Designing a nanobody against an Acinetobacter TusA family sulfurtransferase

The target is a sulfurtransferase TusA family protein from Acinetobacter: MIHPHHIVDARQQPCPMPILMLKRALKSLAKGQIILVQSTDPHSQQDLTHFCQVQGLTIHHSEVQHDEFYYYIES

The starting nanobody, numbered sequentially along its chain: EVQLVESGGGLVQTGGSLRLSCTASGSISKFAGMGWYRQVPGTQYELVAGINSYGTLMYEDSVKGRFTISRDNAKNTLYLQMNSLKPEDTGMYYCAGFDLPTVKESWGQGTQVTVSS

Co-folded model of the target and the binder:
């Protein structure tokens, strides 16, 4: 089980809001911390993957449960 | 850099209507999302209405059924039709656009909406 240092609850937020909320949270976190982003927009996988790629961030794990999307991202 | 300019604000009586326009200096189709935000005095900006490139609409609960967001890509313009206006709708209204992948933000300078009793 991955234990996040911070949770970004972006459920019920359409794209690009989950990415904006992640971007804001990253400003306050130290490198190497795990952020859980929760989303209900299926487009979030493509958009978060692209964001993390250009920012040099790693998505360690992602999963879908009960039509919700979970992303574990290292800052 | 795309510039956004709002217009259409003004003074209107309770129950009245206004149509806000946000004209872009470039193509608005580049934005992954656009929206109208308002500033309540002494507070942060709050989303009033949003539209994204997938066609998803979002409205603040207090404006649902009264406000309609729309965009015209040919005119590079975002609209907010505001009906059944109430005094609590008074505020400075800002147009914003958000570009992927880093969510680069573009903001207008705002247009004042004042709803009198």
């Amino acid at each position: 089980m991955i234990h996040p240092h911070h949770i970004v609850d972006a459920r019920q937020q359409p794209c690009p809001m989950p990415i904006l909320m992640l971007k804001r949270a990253l400003k306050s976190l130290a490198k190497g911390q795990i952020i859980l982003v929760q989303s209900t927009d299926p487009h979030s996988q493509q958009d978060l993957t692209h964001f993390c790629q250009v920012q040099g961030l790693t998505i360690h794990h992602s999963e879908v449960q009960h039509d919700e999307f979970y992303y574990y991202i290292e800052s | 850099e795309v510039q956004l300019v709002e217009s259409g604000g003004g003074l209107v009586q309770t129950g009245g209507s206004l149509r806000l326009s946000c004209t872009a200096s470039g193509s608005i189709s580049k934005f992954a999302g656009m929206g109208w935000y308002r500033q309540v005095p002494g507070t942060q900006y709050e989303l009033v209405a949003g539209i994204n490139s997938y066609g998803t609409l979002m409205y603040e609960d207090s404006v649902k059924g009264r406000f309609t967001i729309s965009r015209d890509n040919a005119k590079n313009t975002l609209y907010l039709q505001m009906n059944s206006l109430k005094p609590e709708d008074t505020g400075m209204y800002y147009c914003a656009g958000f570009d992927l992948p880093t969510v680069k933000e573009s903001w207008g300078q705002g247009t004042q909406v004042t709803v009198s009793s």

Every structure and binding outcome here is a computed prediction, with no experimental measurement behind it.

1. What happens with A32S, in the nanobody's CDR1? Prediction: Affinity decreases relative to the starting design. Ala32 rests against the target's Pro16, whereas the serine candidate cannot be placed reliably on the target. A proline ring offers no hydrogen-bonding partner, so a hydroxyl may suit this spot less well than a plain methyl group.

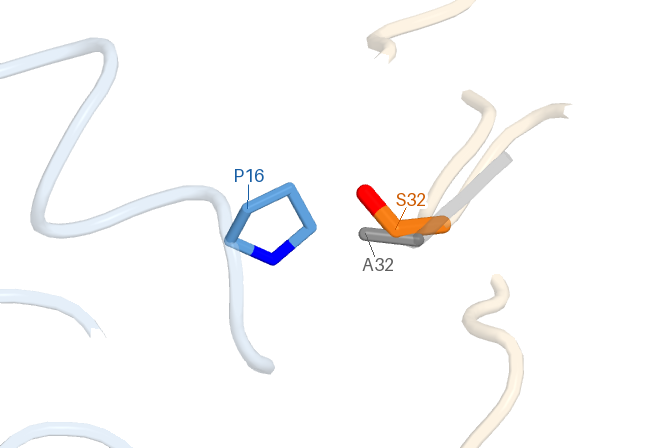
A32S beside the target's Pro16, with the old side chain gray, the new one orange and target residues blue. Dashes in these pictures mark polar contacts in a single prediction; the text counts only contacts that most of the models share.

2. How does Y54S, in CDR2, compare with the starting design? Prediction: It ranks far lower. Tyr54 lies against the target's Cys15 and His43, and with serine no dependable binding arrangement emerges. The short side chain probably cannot cover the surface that the ring does.

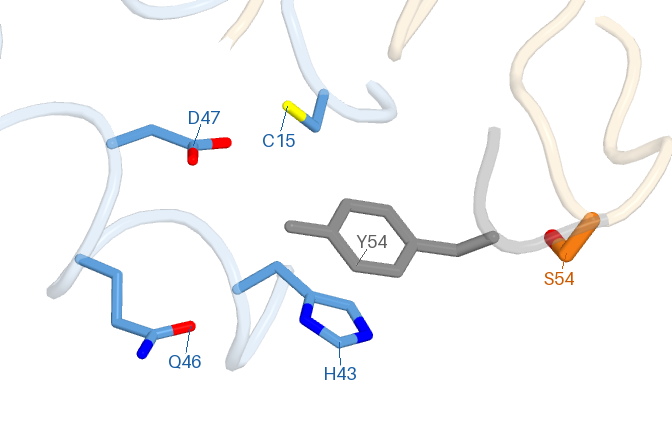
Y54S with the target's Cys15, His43, Gln46 and Asp47.

3. What does G33L do in CDR1? Prediction: Affinity rises, and this candidate becomes the running best. Gly33 only grazes the target's Pro16, while leucine sits firmly against it, plausibly filling an empty space with nonpolar surface. Elsewhere, the nanobody's Val103 gains contact with the target's Phe51.

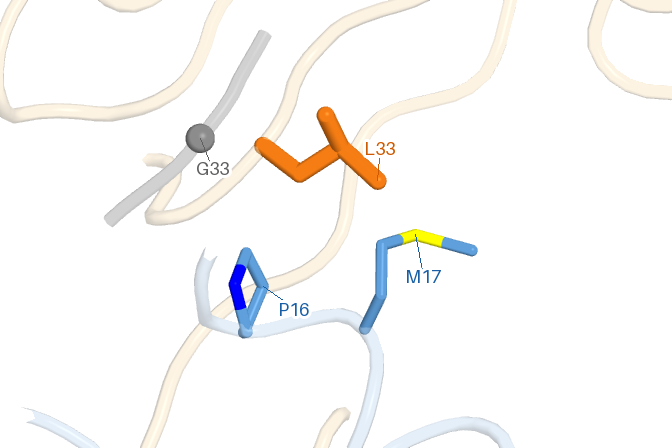
G33L with the target's Pro16 and Met17.

4. How does P101R, in CDR3, fare? Prediction: It outperforms the running best in silico and is carried forward. Pro101 leans on the target's His50 and Val54; Arg101 instead makes a backbone hydrogen bond to His50, as does its neighbor Leu100. The nanobody's Phe98 gains contact with the target's Pro16 and Ile19, although Thr102 and Val103 lose their backbone bonds to Lys23, and Val103 leaves Leu20. Proline lacks a backbone NH and restricts loop shape, so its removal may matter more than arginine's charge.

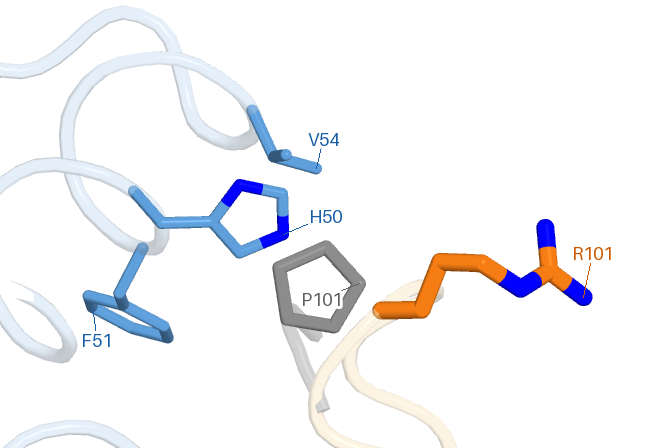
P101R with the target's His50, Phe51 and Val54.

5. What is the effect of N52D in CDR2? Prediction: The mutation strongly destabilizes the modelled complex. Asn52 forms a hydrogen bond to the backbone of the target's Cys15, and the aspartate candidate has no trustworthy placement. Aspartate is similar in shape but negatively charged and unable to donate a hydrogen bond, which suggests that the amide is needed as a donor.

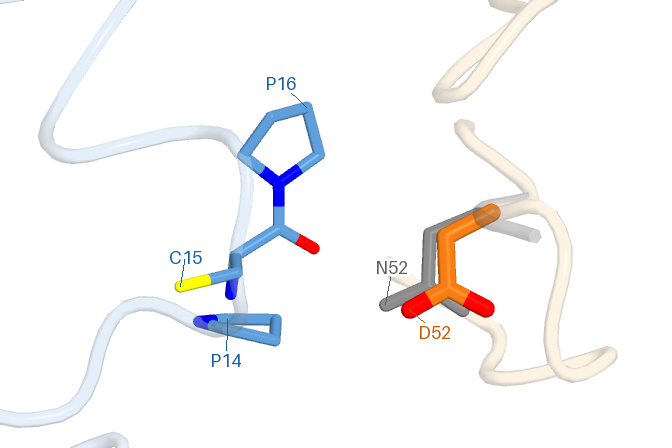
N52D laid onto the earlier design's pose, with the target's Pro14, Cys15 and Pro16.

6. Where does Y54G stand against the running best? Prediction: Affinity falls sharply. Tyr54 here touches the target's His43, and glycine leaves the binding arrangement uncertain. Together with the serine result, this points to a need for a substantial side chain at this CDR2 position.

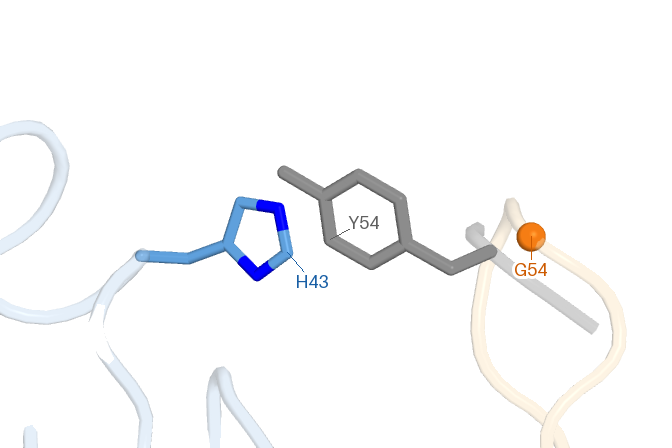
Y54G laid onto the earlier design's pose, with the target's His43.

7. What about Y54F at the same position? Prediction: Affinity is essentially unchanged, and the running best keeps its tyrosine. The phenylalanine ring lies against the target's Cys15, where the tyrosine lies against His43. The hydroxyl therefore seems dispensable, with either ring supplying enough bulk.

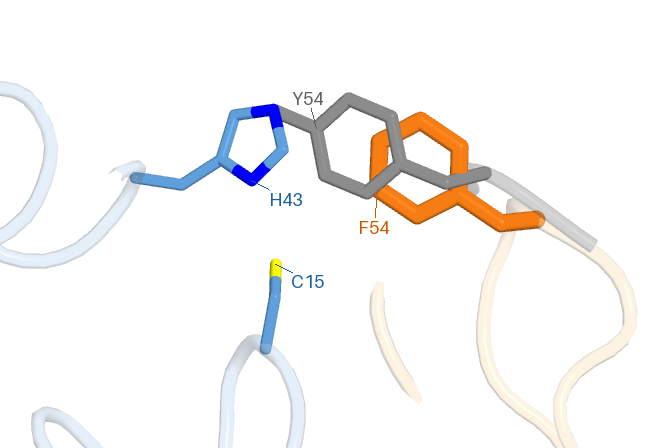
Y54F with the target's Cys15 and His43.

8. What does R101S change in CDR3? Prediction: The candidate ranks about level with the running best, which retains Arg101. Serine preserves the backbone hydrogen bond to the target's His50, and the nanobody's Leu100 now also nestles against that histidine. This fits the idea that the main chain does the binding work at position 101, with little need for length or charge.

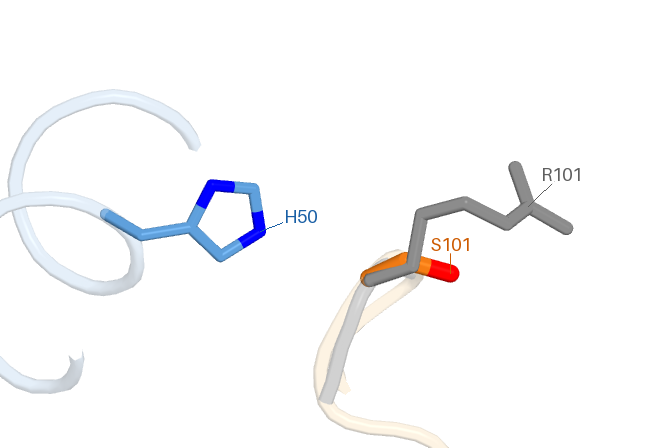
R101S with the target's His50.

9. How do the CDR1 and CDR3 mutations A32V/F98L/R101L/E105D perform together? Prediction: They underperform badly in silico. In the running best, Ala32 touches the target's Pro16, Phe98 covers Pro16, Ile19 and Leu20, and Arg101 bonds to His50. Glu105 lies against Leu20 and forms salt bridges with Lys23 and Arg24. The candidate yields no reliable complex. Valine might crowd Pro16, or the shorter aspartate might miss the basic residues, but no single mutation can be blamed.

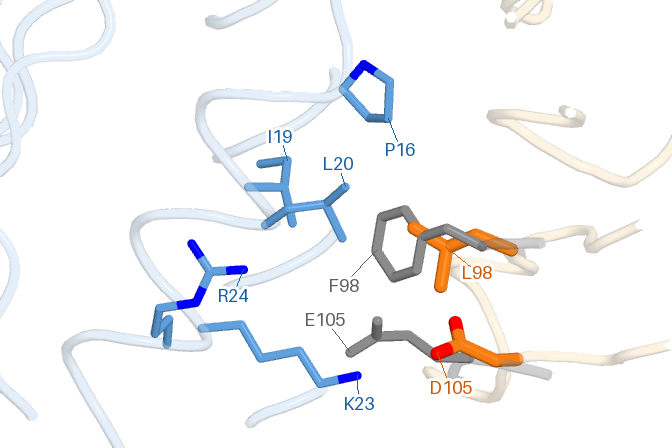
The F98L and E105D mutations with the target's Pro16, Ile19, Leu20, Lys23 and Arg24.

10. What follows from V103T in CDR3? Prediction: Affinity increases, making this the new running best. Val103 touches the target's Lys23, Phe51 and Val54. Threonine, nearly the same shape, stays against Phe51 and Val54 and adds a hydrogen bond to Gln55. Its mixed character appears to suit a place where a nonpolar patch meets a polar side chain.

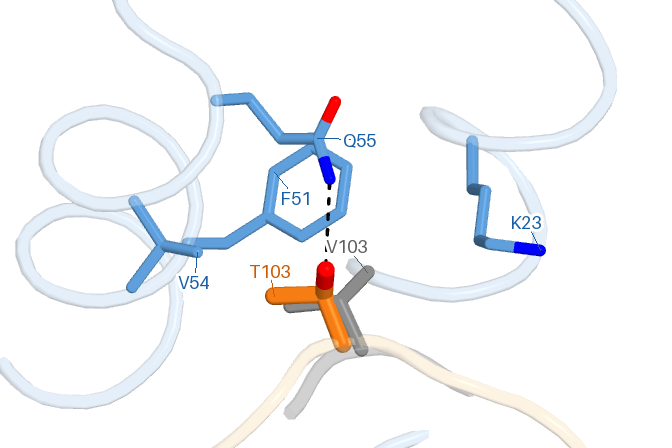
V103T with the target's Lys23, Phe51, Val54 and Gln55.

11. What comes of A32L/N52G/F98Y/L100I, spread across all three CDRs? Prediction: The candidate ranks far below the running best, and how it would sit on the target is unclear. The mutations alter the contacts of Ala32 and Phe98 around the target's Pro16 and remove the Asn52 amide that bonds to Cys15. They also replace Leu100, which touches Ile19 and Asp47 and makes a backbone bond to His50. Any of these changes could contribute.

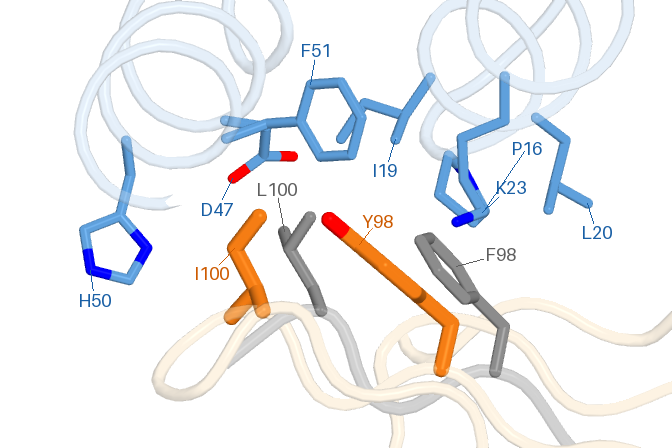
The F98Y and L100I mutations with the target's Pro16, Ile19, Leu20, Lys23, Asp47, His50 and Phe51.

12. How does T103G affect the complex? Prediction: It destabilizes the modelled complex. Glycine gives up threonine's bond to the target's Gln55 and its fit against Phe51 and Val54, merely brushing Lys23, Phe51 and Gln55. The nanobody's Phe98 gains contact with Lys23, but Leu100 loses its bond to His50 and Met58 parts from Met17. A side chain at 103 probably both fills this patch and steadies the loop.

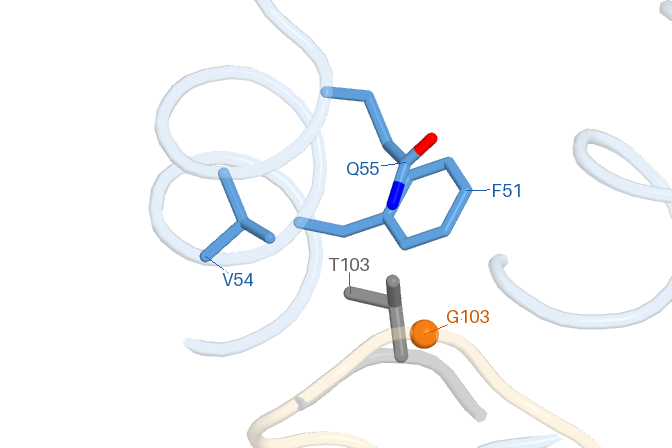
T103G with the target's Phe51, Val54 and Gln55.

13. What is the result of F98V in CDR3? Prediction: Affinity drops steeply. Phe98 spans the target's nonpolar Pro16, Ile19 and Leu20, and the valine candidate finds no convincing position. Valine is also hydrophobic, but it is short and branches near the backbone, so it probably lacks the reach.

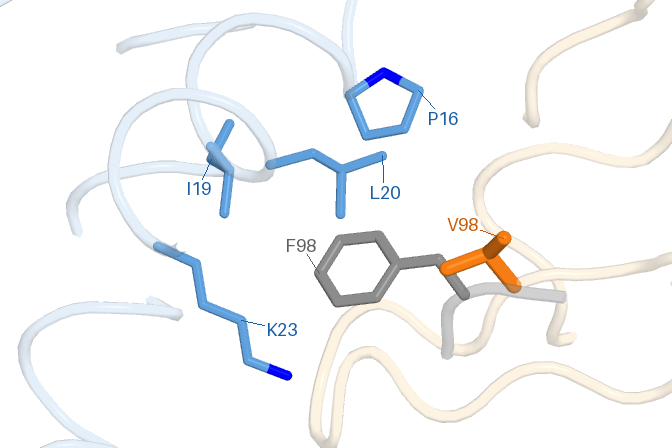
F98V with the target's Pro16, Ile19, Leu20 and Lys23.

14. And how does F98Y compare? Prediction: It ranks lower than the running best. Tyrosine keeps the contacts with the target's Pro16, Ile19 and Leu20, but the nanobody's Leu100 loses touch with Ile19. The added hydroxyl may be awkward in these nonpolar surroundings, or may nudge the loop aside.

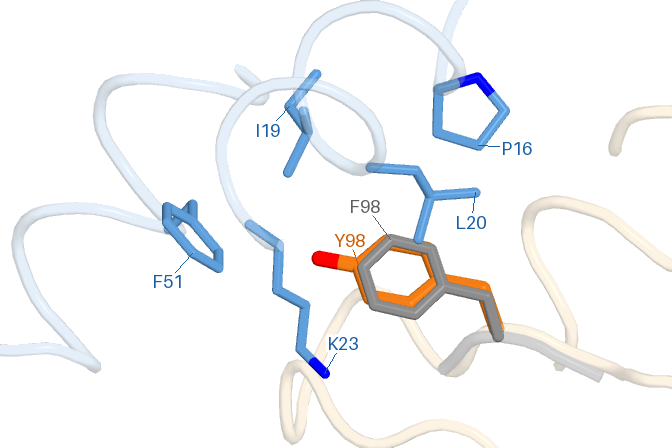
F98Y with the target's Pro16, Ile19, Leu20, Lys23 and Phe51.

15. What does A32Y do in CDR1? Prediction: The candidate underperforms by a wide margin in silico. The nanobody adopts a different pose, in which Tyr32 forms a hydrogen bond to the target's Asp47 and lies against Asp47 and His50, instead of meeting Pro16 as alanine does. The ring is probably too large for the original site, and its new contacts do not compensate.

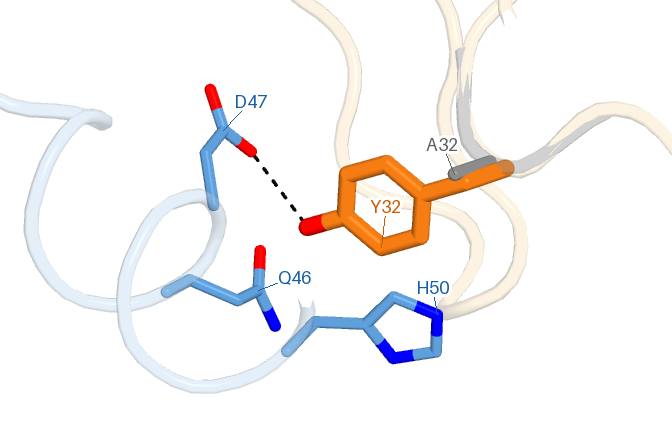
A32Y with the target's Gln46, Asp47 and His50, the old binder laid onto the new pose.

16. How does A32L fare on its own? Prediction: Affinity decreases greatly. Leucine keeps alanine's contact with the target's Pro16 and also reaches Cys15. The nanobody's Tyr54 gains contact with Cys15 and Leu100 with His50, while Leu100 leaves Ile19. These contacts do not explain so large a fall, though crowding is plausible. Extra contacts need not mean a better fit.

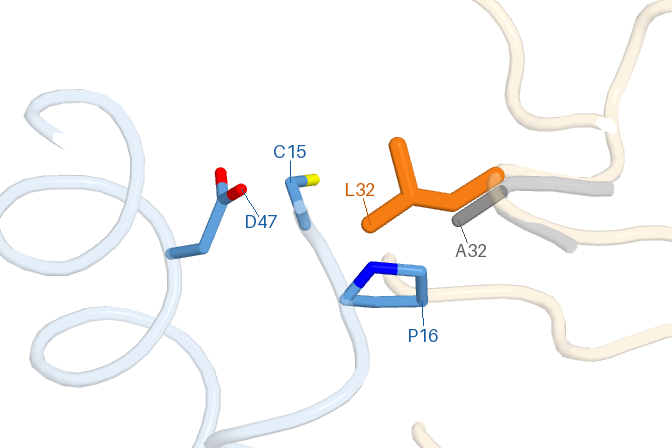
A32L with the target's Cys15, Pro16 and Asp47.

17. What happens with R101G in CDR3? Prediction: The modelled complex is markedly destabilized. The backbone bond from Arg101 to the target's His50 disappears, and glycine only skims His50 and Val54. Since serine preserves that bond, the likely problem is glycine's flexibility, which may let the loop slip out of shape.

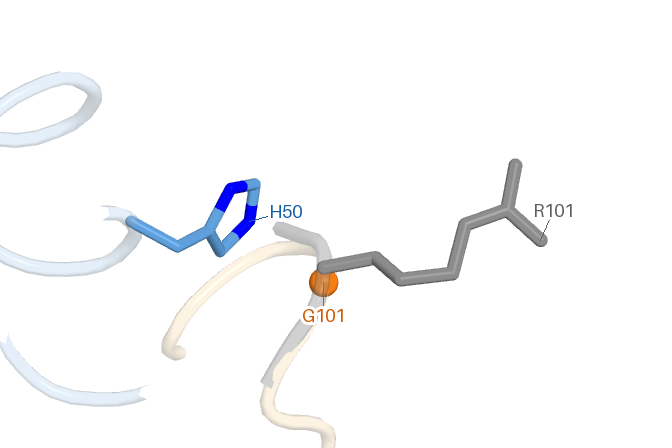
R101G with the target's His50.

18. How does Y54R/F98L/L100Q/T103W, in CDR2 and CDR3, compare? Prediction: Affinity rises, and the candidate takes over as the running best. Arg54 trades tyrosine's contact with the target's His43 for a salt bridge to Asp41. Leu98 touches Pro16 and Lys23, leaving Ile19 and Leu20. Gln100 hardly meets His50, giving up leucine's bond there and its contacts with Ile19 and Asp47, and Arg101 also loses its His50 bond. Trp103 forgoes threonine's contacts with Val54 and Gln55 but spreads across Ile19, Asp47 and Phe51, with a hydrogen bond to His50 and a backbone bond to Lys23. The nanobody's framework residue Tyr37 now meets Leu20, and Glu105 settles against Lys23. Tryptophan seems to occupy surface that positions 98 and 100 vacate, but the gain belongs to the whole set.

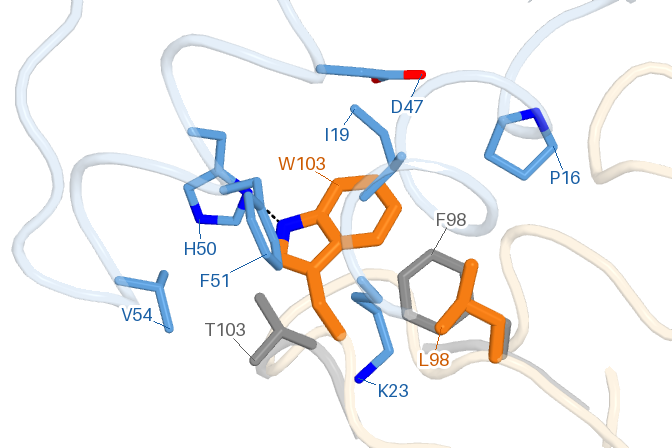
The T103W and F98L mutations with the target's Pro16, Ile19, Lys23, Asp47, His50, Phe51 and Val54.

19. What is the effect of R54Y/T56I/R101P/W103V in the same two loops? Prediction: The candidate ranks far lower, with no credible placement on the target. It removes the Arg54 side chain that pairs with the target's Asp41, alters Thr56 beside Pro14, and stiffens position 101, which only grazes His50 and Val54. It also shrinks Trp103, which spans Ile19, Asp47 and Phe51. Tyr54, Pro101 and Val103 are all starting residues, but they may be inadequate now that Phe98 and Leu100 are gone. The individual effects cannot be separated.

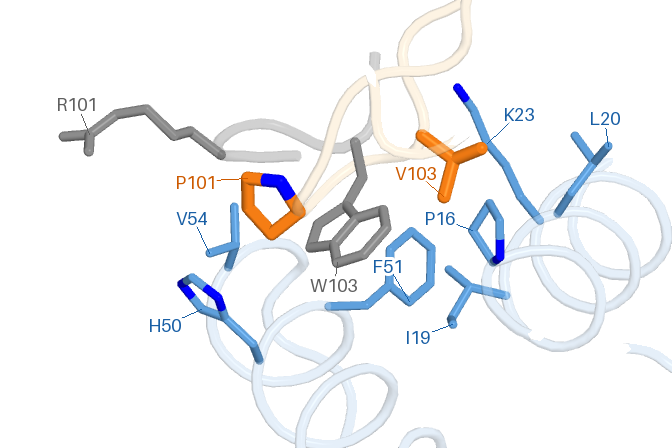
The W103V and R101P mutations with the target's Pro16, Ile19, Leu20, Lys23, His50, Phe51 and Val54.

The best design overall is candidate 18, which carries G33L/Y54R/F98L/L100Q/P101R/V103W relative to the start. Its predicted affinity is far higher than the starting design's, and its interface is modelled with confidence.

Its sequence is: EVQLVESGGGLVQTGGSLRLSCTASGSISKFALMGWYRQVPGTQYELVAGINSRGTLMYEDSVKGRFTISRDNAKNTLYLQMNSLKPEDTGMYYCAGLDQRTWKESWGQGTQVTVSS

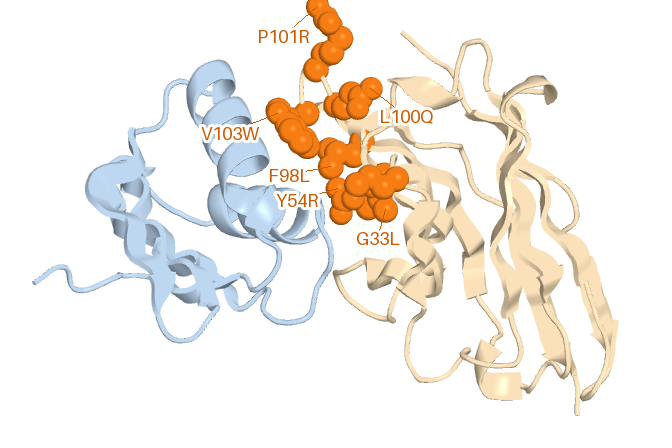
The whole final complex, with the target pale blue, the nanobody pale orange and side chains that differ from the start shown as orange spheres.

Around the target's loop from Pro14 to Pro16, the predictions favor a snug, mostly nonpolar fit: alanine at nanobody position 32, leucine at 33, and asparagine at 52 to bond with the Cys15 backbone. Position 54 needs a large side chain, either an aromatic ring or, in the best combination, an arginine that reaches Asp41. Thr56 and Met58 cover Pro14, while framework residues Leu47 and Tyr37 meet Met17 and Leu20, though none of these is tested alone.

Against the target's helices, the predictions favor a sizeable nonpolar residue at 98: phenylalanine, or leucine in the set that includes Trp103. Position 103 does well with a side chain that both touches the target's Phe51 and forms a hydrogen bond, as threonine and tryptophan do. Arginine and serine serve about equally at 101, and the best design retains Glu105 opposite the target's Lys23 and Arg24.

The predictions disfavor bulk or a hydroxyl at 32, aspartate at 52, very small residues at 54, valine or tyrosine at 98, and glycine at 101 or 103. Within CDR3, they suggest choosing residues together, because neighbors can take over one another's contacts.